# Mutating an antibody Fv against a Bradyrhizobium ABM domain protein

The target was an ABM domain-containing protein from an unclassified Bradyrhizobium.

Target sequence: MFALFVELNTKPDTHQRVDDLLRAMVATADAEPGVVVYAVNRPAERPDTFLLYELYRTRGDWEAHLQLPVIADALAQFETLLASPPNVTFCESAYLTAIR

Starting heavy (HC) and light (LC) chains, each numbered sequentially: VH: EVQLVESGAEVKKPGASVKVSCKASGYTFTDENIHWVRQAPGQRLEWMGWINPDSGVIKYSQKFQDRVTITRDTSASTAYMELSSLRSEDTAIYYCARANFGDSDTGEYSGSDTLPYWGQGTLVTVSS VL: QSALTQPASVSGSPGQSITISCTGTSSDFGWQGLVSWFQQHPGKAPKLMLYDNSKRPSGVSSRFSGSKSGNTASLTISGLQAEDEADYYCSSLTSQLYLVFGGGTKLTVL

Modelled complex:
Amino acid sequence: MFALFVELNTKPDTHQRVDDLLRAMVATADAEPGVVVYAVNRPAERPDTFLLYELYRTRGDWEAHLQLPVIADALAQFETLLASPPNVTFCESAYLTAIR
Amino acid sequence: EVQLVESGAEVKKPGASVKVSCKASGYTFTDENIHWVRQAPGQRLEWMGWINPDSGVIKYSQKFQDRVTITRDTSASTAYMELSSLRSEDTAIYYCARANFGDSDTGEYSGSDTLPYWGQGTLVTVSS
Amino acid sequence: QSALTQPASVSGSPGQSITISCTGTSSDFGWQGLVSWFQQHPGKAPKLMLYDNSKRPSGVSSRFSGSKSGNTASLTISGLQAEDEADYYCSSLTSQLYLVFGGGTKLTVL
Repeated sequence: MFALFVELNTKPDTHQRVDDLLRAMVATADAEPGVVVYAVNRPAERPDTFLLYELYRTRGDWEAHLQLPVIADALAQFETLLASPPNVTFCESAYLTAIR
Repeated sequence: EVQLVESGAEVKKPGASVKVSCKASGYTFTDENIHWVRQAPGQRLEWMGWINPDSGVIKYSQKFQDRVTITRDTSASTAYMELSSLRSEDTAIYYCARANFGDSDTGEYSGSDTLPYWGQGTLVTVSS
Repeated sequence: QSALTQPASVSGSPGQSITISCTGTSSDFGWQGLVSWFQQHPGKAPKLMLYDNSKRPSGVSSRFSGSKSGNTASLTISGLQAEDEADYYCSSLTSQLYLVFGGGTKLTVL
């Protein structure tokens, strides 16, 4: 499976707007057949940060996700809402529990 | 073994449409993206678009977006490319190609530009 | 209309090494900066020779090697042989998810 970790750092006053976009992105991802996990996490000690874990059946499914209008629109808005570009780490998924 | 088998050669008149099929075998059809690439005689490779067969999400080349339609039939493990309003300059070999090796044992997560599997090509001739 | 830039032709003698360049923008090389190379003989479908800048598919000779520095990728063929005479294309998936090809390079073995 194809996995990535994403760190999003918001500007001081944009956290709620980024959170709203992420909720729409999760709803979109929930309908995609190639998305296995699409998790948004809020670090307890970093209030301006979101940590995402994304797991796809294939890299092509991730590319299809990026092409969706809701996703493309959110990424475009992140250019002005984030303090820095998304920090993306691409991974091979080595070990995971049975998917329930 | 992964195979992509395209439909046979076609001769068309200007203004007609052509629909080329690409039947996949040797893997789960919905696992990997399919690209369409053409090559006119003596010319460079030209990308036309890709489809994710699982979701049906498509990306079209800007050059072809007004005339090309890419579809798939998952029950037949087949992708299709239809080019409309044909002109003589559309005379070319039309290829389908599958992205990625589909094998994590190589230790690679390759982009869609990694095209290890190609169809045999379909010659479309547009003449009056 | 995006295209990667390649020389139109290169030539070499049997046993020599040659290098084919492929130049684009950082956006042309996508999110990870990766390039693939294809060999095409007349009347044949393209064959993948290199992927992920420098990796060889199973069955591709170690005479073929690749690298990328900044916005220039290179294909090097060592120990040039007559069967290497073909057209060569570089390719990448752009950050906008377009697949792009270079204009192609005709390699002549003299």

All structures and binding effects described here were computed, not measured.

## Design 1

The starting Fv, the first template, received HC I58L, HC G111S and LC L97F. HC Ile58 had grazed target Gln67, HC Gly111 had grazed Arg59, and LC Leu97 had rested against Glu63, Leu66 and Gln67. The combination was predicted to impair binding severely. No reliable complex emerged, leaving the cause unresolved.

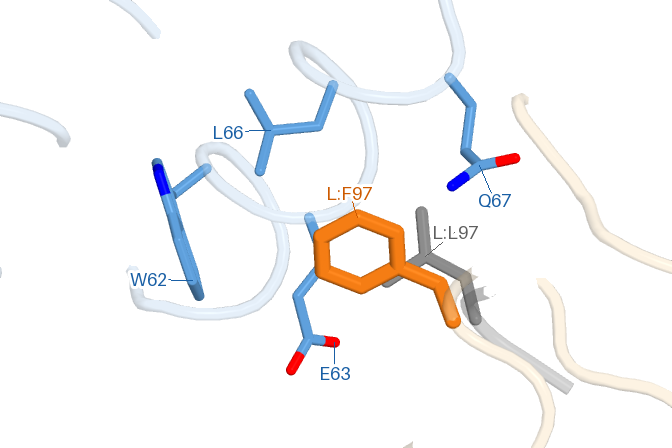
LC L97F, with the old side chain gray, the new one orange, and target Trp62, Glu63, Leu66 and Gln67 blue. These views use one predicted model apiece and draw its polar contacts as dashes; the discussion ignores those that don't recur across predictions.

## Design 2

HC G111F came with LC W31L and LC L93K. HC Gly111 had lain near target Arg59, LC Trp31 against Trp62 and Phe90, and LC Leu93 against Glu63. Together they were predicted to be deleterious. The Fv repositioned, and HC Phe111 reached target Phe90, Cys91 and Glu92, while LC Leu31 only brushed Phe90. LC Lys93 formed a salt bridge with Glu63 but approached the like-charged Arg59, which may have offset that gain.

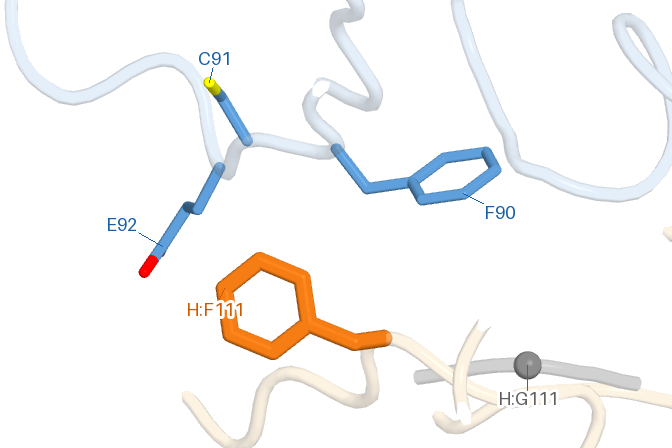
HC G111F beside target Phe90, Cys91 and Glu92.

## Design 3

HC S55L replaced a CDR-H2 serine that touched target Pro33. This mutation was predicted to impair binding. The complex could not be modelled dependably; perhaps leucine was too bulky for the site.

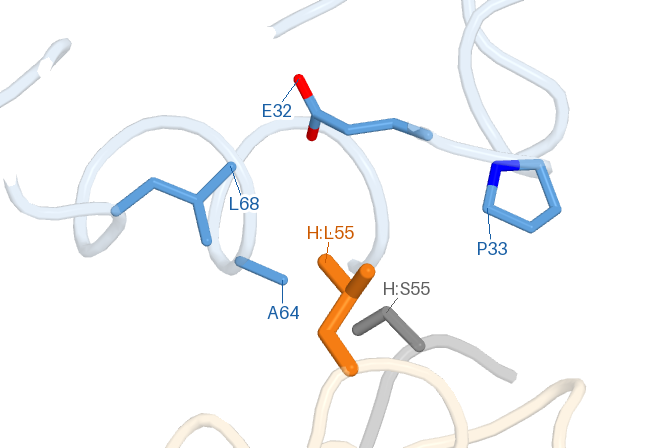
HC S55L near target Glu32, Pro33, Ala64 and Leu68.

## Design 4

HC N33T, N52D and Y109F were combined. HC Asn33 had contacted target Gly60, HC Asn52 had hydrogen-bonded to Asp61, and HC Tyr109 had lain against Met1, Phe2 and Glu92. The set was predicted to be strongly deleterious and gave no credible arrangement. An aspartate facing target Asp61 could have been repelled, although that mutation was not tested alone.

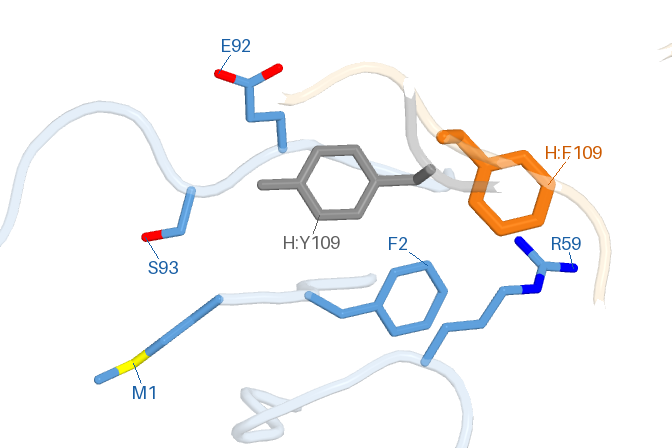
HC Y109F near target Met1, Phe2 and Glu92.

## Design 5

LC F29L changed a CDR-L1 residue with no lasting target contact. It was predicted to improve binding, and this design became the template. Leucine also stayed clear of the target, but LC Trp31 gained contact with Leu75 and HC Asp113 formed a salt bridge with Arg59, while HC Tyr109 left Phe2. The smaller side chain probably acted indirectly, letting the loop settle differently.

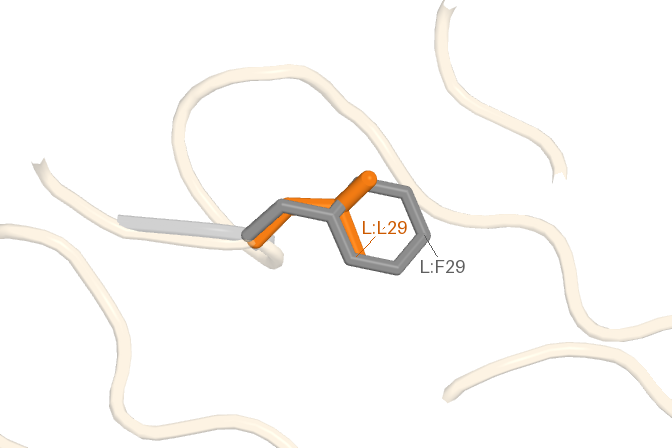
LC F29L, with no target residue close enough to show.

## Design 6

HC F101Y, HC S112F and LC S95M came next. HC Phe101 had made no persistent contact, HC Ser112 had skimmed target Arg59, and LC Ser95 had skimmed Leu66. The three were predicted to be beneficial and were carried forward.

HC Tyr101 now lay against target Arg59, HC Phe112 against Trp62 and Phe90, and LC Met95 against Pro86. Arg59 exchanged its bonds with HC Ser110 and Asp113 for hydrogen bonds with HC Asp31 and Asn33. Covering the target's aromatic rings with another ring plausibly helped, though the credit belonged to the set.

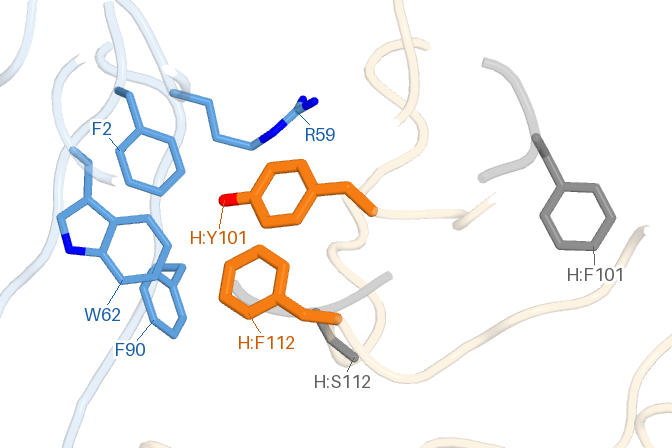
HC S112F and F101Y with target Phe2, Arg59, Trp62 and Phe90.

## Design 7

HC Y109R and T114Y were joined by LC W31L. HC Tyr109 had touched target Phe90 and Cys91, HC Thr114 had no stable partner, and LC Trp31 had spanned Leu75, Pro86, Val88 and Phe90. This design was predicted to improve binding and became the template.

The Fv moved, with neither new HC residue holding a contact. LC Leu31 nestled against the target loop at Leu82, Ser84 and Pro85, and its backbone hydrogen-bonded to Glu79. HC Phe112 reached Val88, and Arg59 left HC Asp31 and Asn33 to pair again with HC Asp113. Since LC W31L had also appeared in design 2, its value may have depended on the surrounding residues.

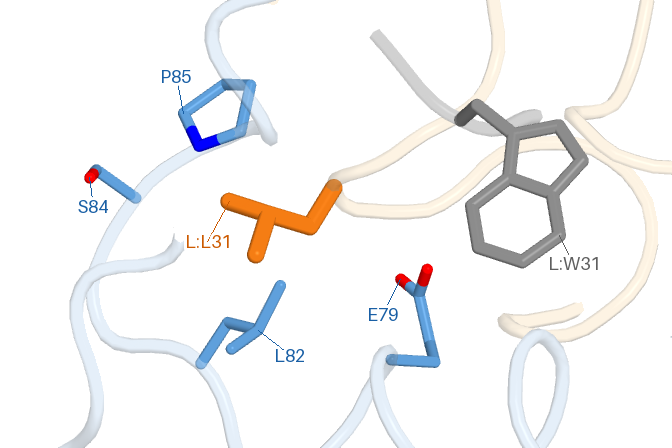
LC W31L with target Glu79, Leu82, Ser84 and Pro85.

## Design 8

HC K59P, Y101S and F112Y altered residues that contacted, respectively, target Gln67, Arg59, and the patch of Trp62, Val88 and Phe90. The net effect was predicted to be neutral, so the template stayed. HC Pro59 still met Gln67 and HC Tyr112 kept Trp62 and Phe90, but HC Ser101 hardly reached Arg59. HC Arg109 gained a salt bridge with Glu63 while nearing Arg59, and HC Ile58 lost its backbone bond to Gln67. Gains and losses may have cancelled.

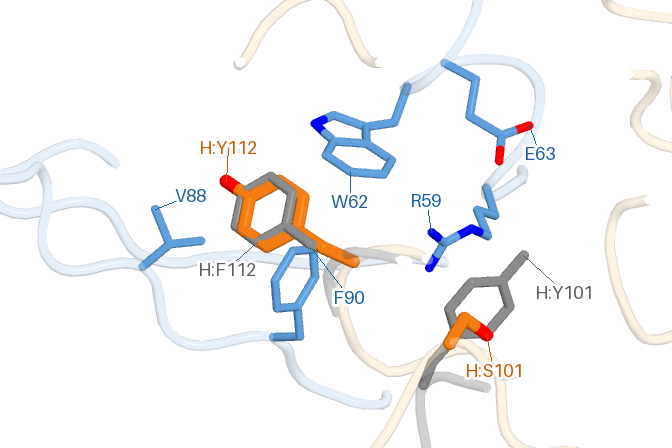
HC F112Y and Y101S with target Arg59, Trp62, Glu63, Val88 and Phe90.

## Design 9

LC M95Y replaced a CDR-L3 methionine that by now only brushed target Leu66 and Leu75. Binding was predicted to be essentially unchanged, and the mutation was not kept. Tyrosine lay against Pro86 and hydrogen-bonded to its backbone, perhaps merely replacing bonds to water.

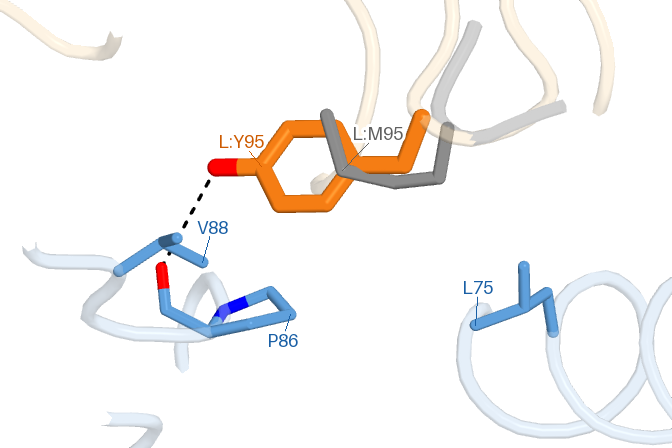
LC M95Y near target Leu75, Pro86 and Val88.

## Design 10

HC E32Y changed a CDR-H1 glutamate without a consistent target partner. The mutation was predicted to be beneficial and entered the template. Tyrosine made no lasting contact either, but HC Ser110 gained one with target Phe90. The contacts explained little, though an indirect adjustment of CDR-H3 was possible.

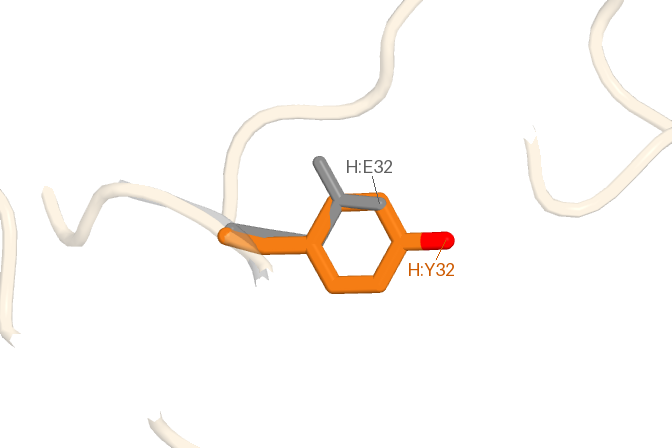
HC E32Y, with no target residue close enough to show.

## Design 11

LC S26V replaced a CDR-L1 serine lying against target Glu79. It was predicted to be neutral and was left out. Valine kept the same contact, suggesting that the hydroxyl mattered little there.

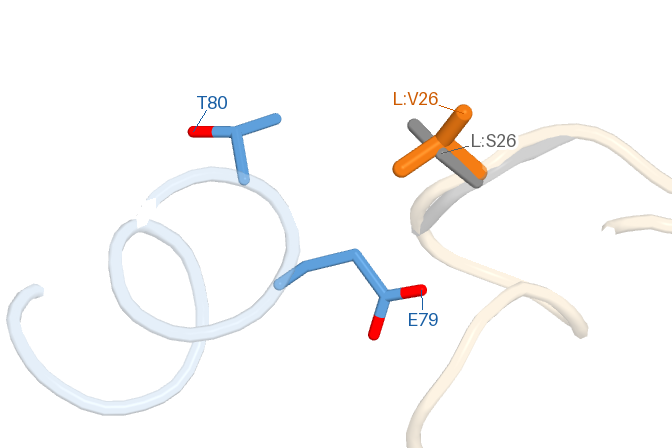
LC S26V beside target Glu79 and Thr80.

## Design 12

HC N52K, HC F112L and LC S26T were introduced together. HC Asn52 had by now been hydrogen-bonding to target Glu63, HC Phe112 covering Trp62, Val88 and Phe90, and LC Ser26 touching Glu79. They were predicted to impair binding greatly, and no trustworthy complex was obtained. As valine had been tolerated at LC 26, the lost asparagine or aromatic ring seemed the likelier cause.

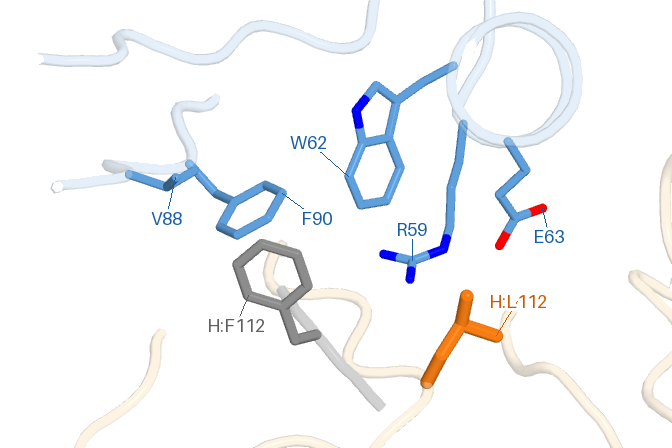
HC F112L near target Trp62, Val88 and Phe90.

## Design 13

HC N52Q, LC S26R and LC G30A changed the asparagine bonded to target Glu63 and the serine and glycine bordering Glu79. The result was predicted to be highly deleterious, with no well-defined binding mode. Glutamine retains an amide but is longer, so the hydrogen bond may have required asparagine's exact reach. Either LC mutation could also have contributed.

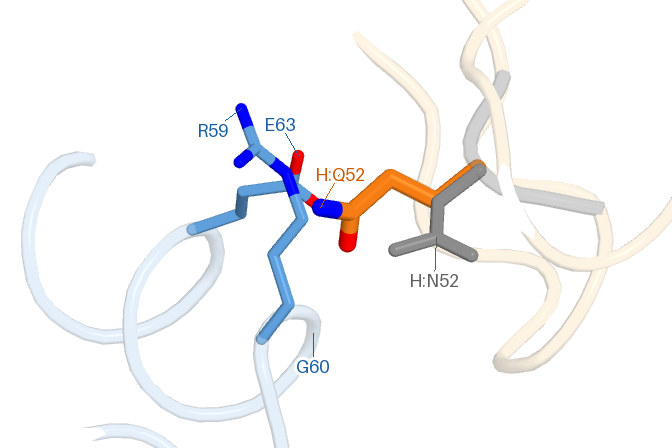
HC N52Q near target Arg59, Gly60 and Glu63.

## Design 14

HC G111P replaced the CDR-H3 glycine whose backbone hydrogen-bonded to target Arg59. This single change was predicted to impair binding severely. Proline kept that bond and added contacts with Phe2, Trp62 and Phe90. However, HC Val57 lost Gly60, HC Ile58 lost Gln67, and HC Ser110 lost Phe90. The loop probably needed glycine's small size or backbone freedom, consistent with designs 1 and 2.

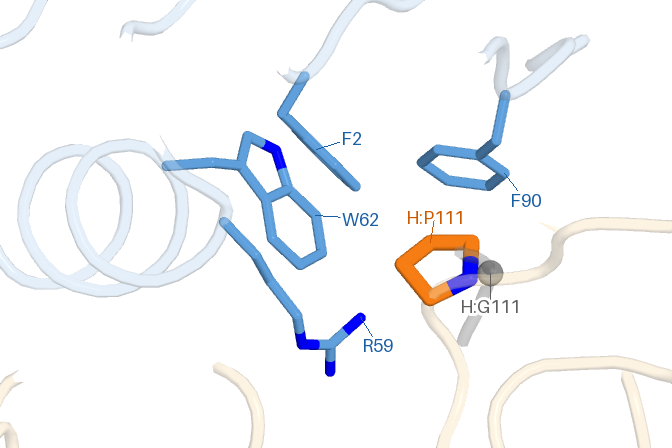
HC G111P with target Phe2, Arg59, Trp62 and Phe90.

## Design 15

HC S110D placed a charge where serine had touched target Phe2 and Phe90. It was predicted to be neutral, and the template was retained. Aspartate kept both contacts without gaining a salt bridge, so its charge may have remained in solvent.

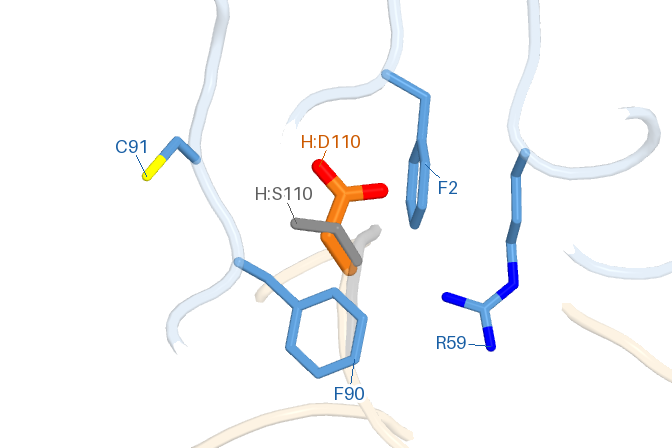
HC S110D near target Phe2, Arg59, Phe90 and Cys91.

## Design 16

HC S110M, F112Y and D113N all fell in CDR-H3. HC Ser110 had contacted target Phe2 and Phe90, HC Phe112 had covered the Trp62 patch, and HC Asp113 had paired with Arg59 while lying near Glu63. The trio was predicted to be strongly deleterious and yielded no convincing complex. HC Tyr112 had been accommodated in design 8, so suspicion fell more on methionine's bulk or the removed charge.

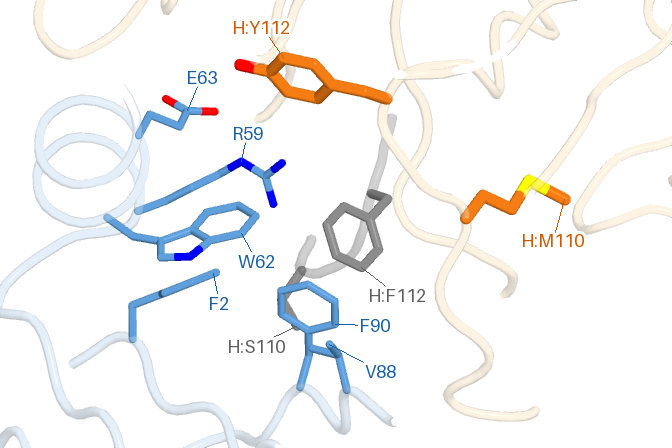
HC F112Y and S110M near target Phe2, Arg59, Trp62 and Phe90.

## The final design and the target's preferences

Design 10 was the best overall, predicted to bind far better than the starting Fv through a confidently modelled interface. It carried HC E32Y, F101Y, Y109R, S112F and T114Y, with LC F29L, W31L and S95M.

Final sequences: VH: EVQLVESGAEVKKPGASVKVSCKASGYTFTDYNIHWVRQAPGQRLEWMGWINPDSGVIKYSQKFQDRVTITRDTSASTAYMELSSLRSEDTAIYYCARANYGDSDTGERSGFDYLPYWGQGTLVTVSS VL: QSALTQPASVSGSPGQSITISCTGTSSDLGLQGLVSWFQQHPGKAPKLMLYDNSKRPSGVSSRFSGSKSGNTASLTISGLQAEDEADYYCSSLTMQLYLVFGGGTKLTVL

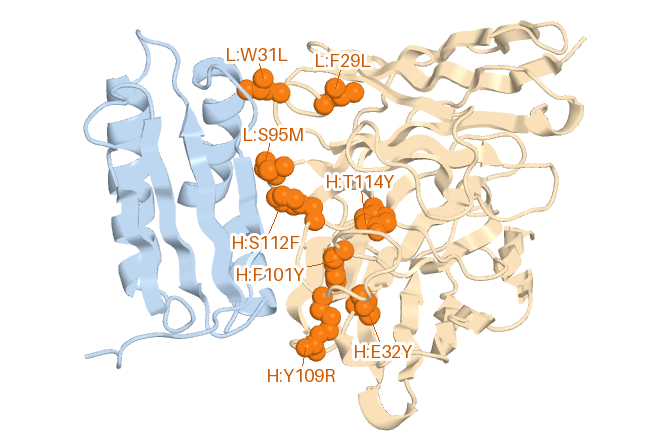
The final complex, with the target pale blue, the binder pale orange and the mutated side chains as orange spheres.

The predictions favored an aromatic ring at HC 112 over the hydrophobic patch of target Trp62, Val88 and Phe90, with LC Leu97 covering Trp62 and Leu66. The charged face of the same helix took polar partners: HC Asn33 and Asn52 for Glu63, and HC Asp113 and the HC Gly111 backbone for Arg59. On the LC side, Leu31 suited the target's Leu82–Pro85 loop, while Gln32 hydrogen-bonded to Glu79. Several of these preferences rested on combined mutations or on contacts alone.

Single mutations supported leucine at LC 29 and tyrosine at HC 32, both outside the direct interface, and suggested latitude at LC 26, LC 95 and HC 110. The predictions argued against replacing HC Gly111, against leucine at HC 55 in the starting Fv and, less directly, against altering HC Asn52. They gave no reason to add a local contact at the cost of the fit elsewhere.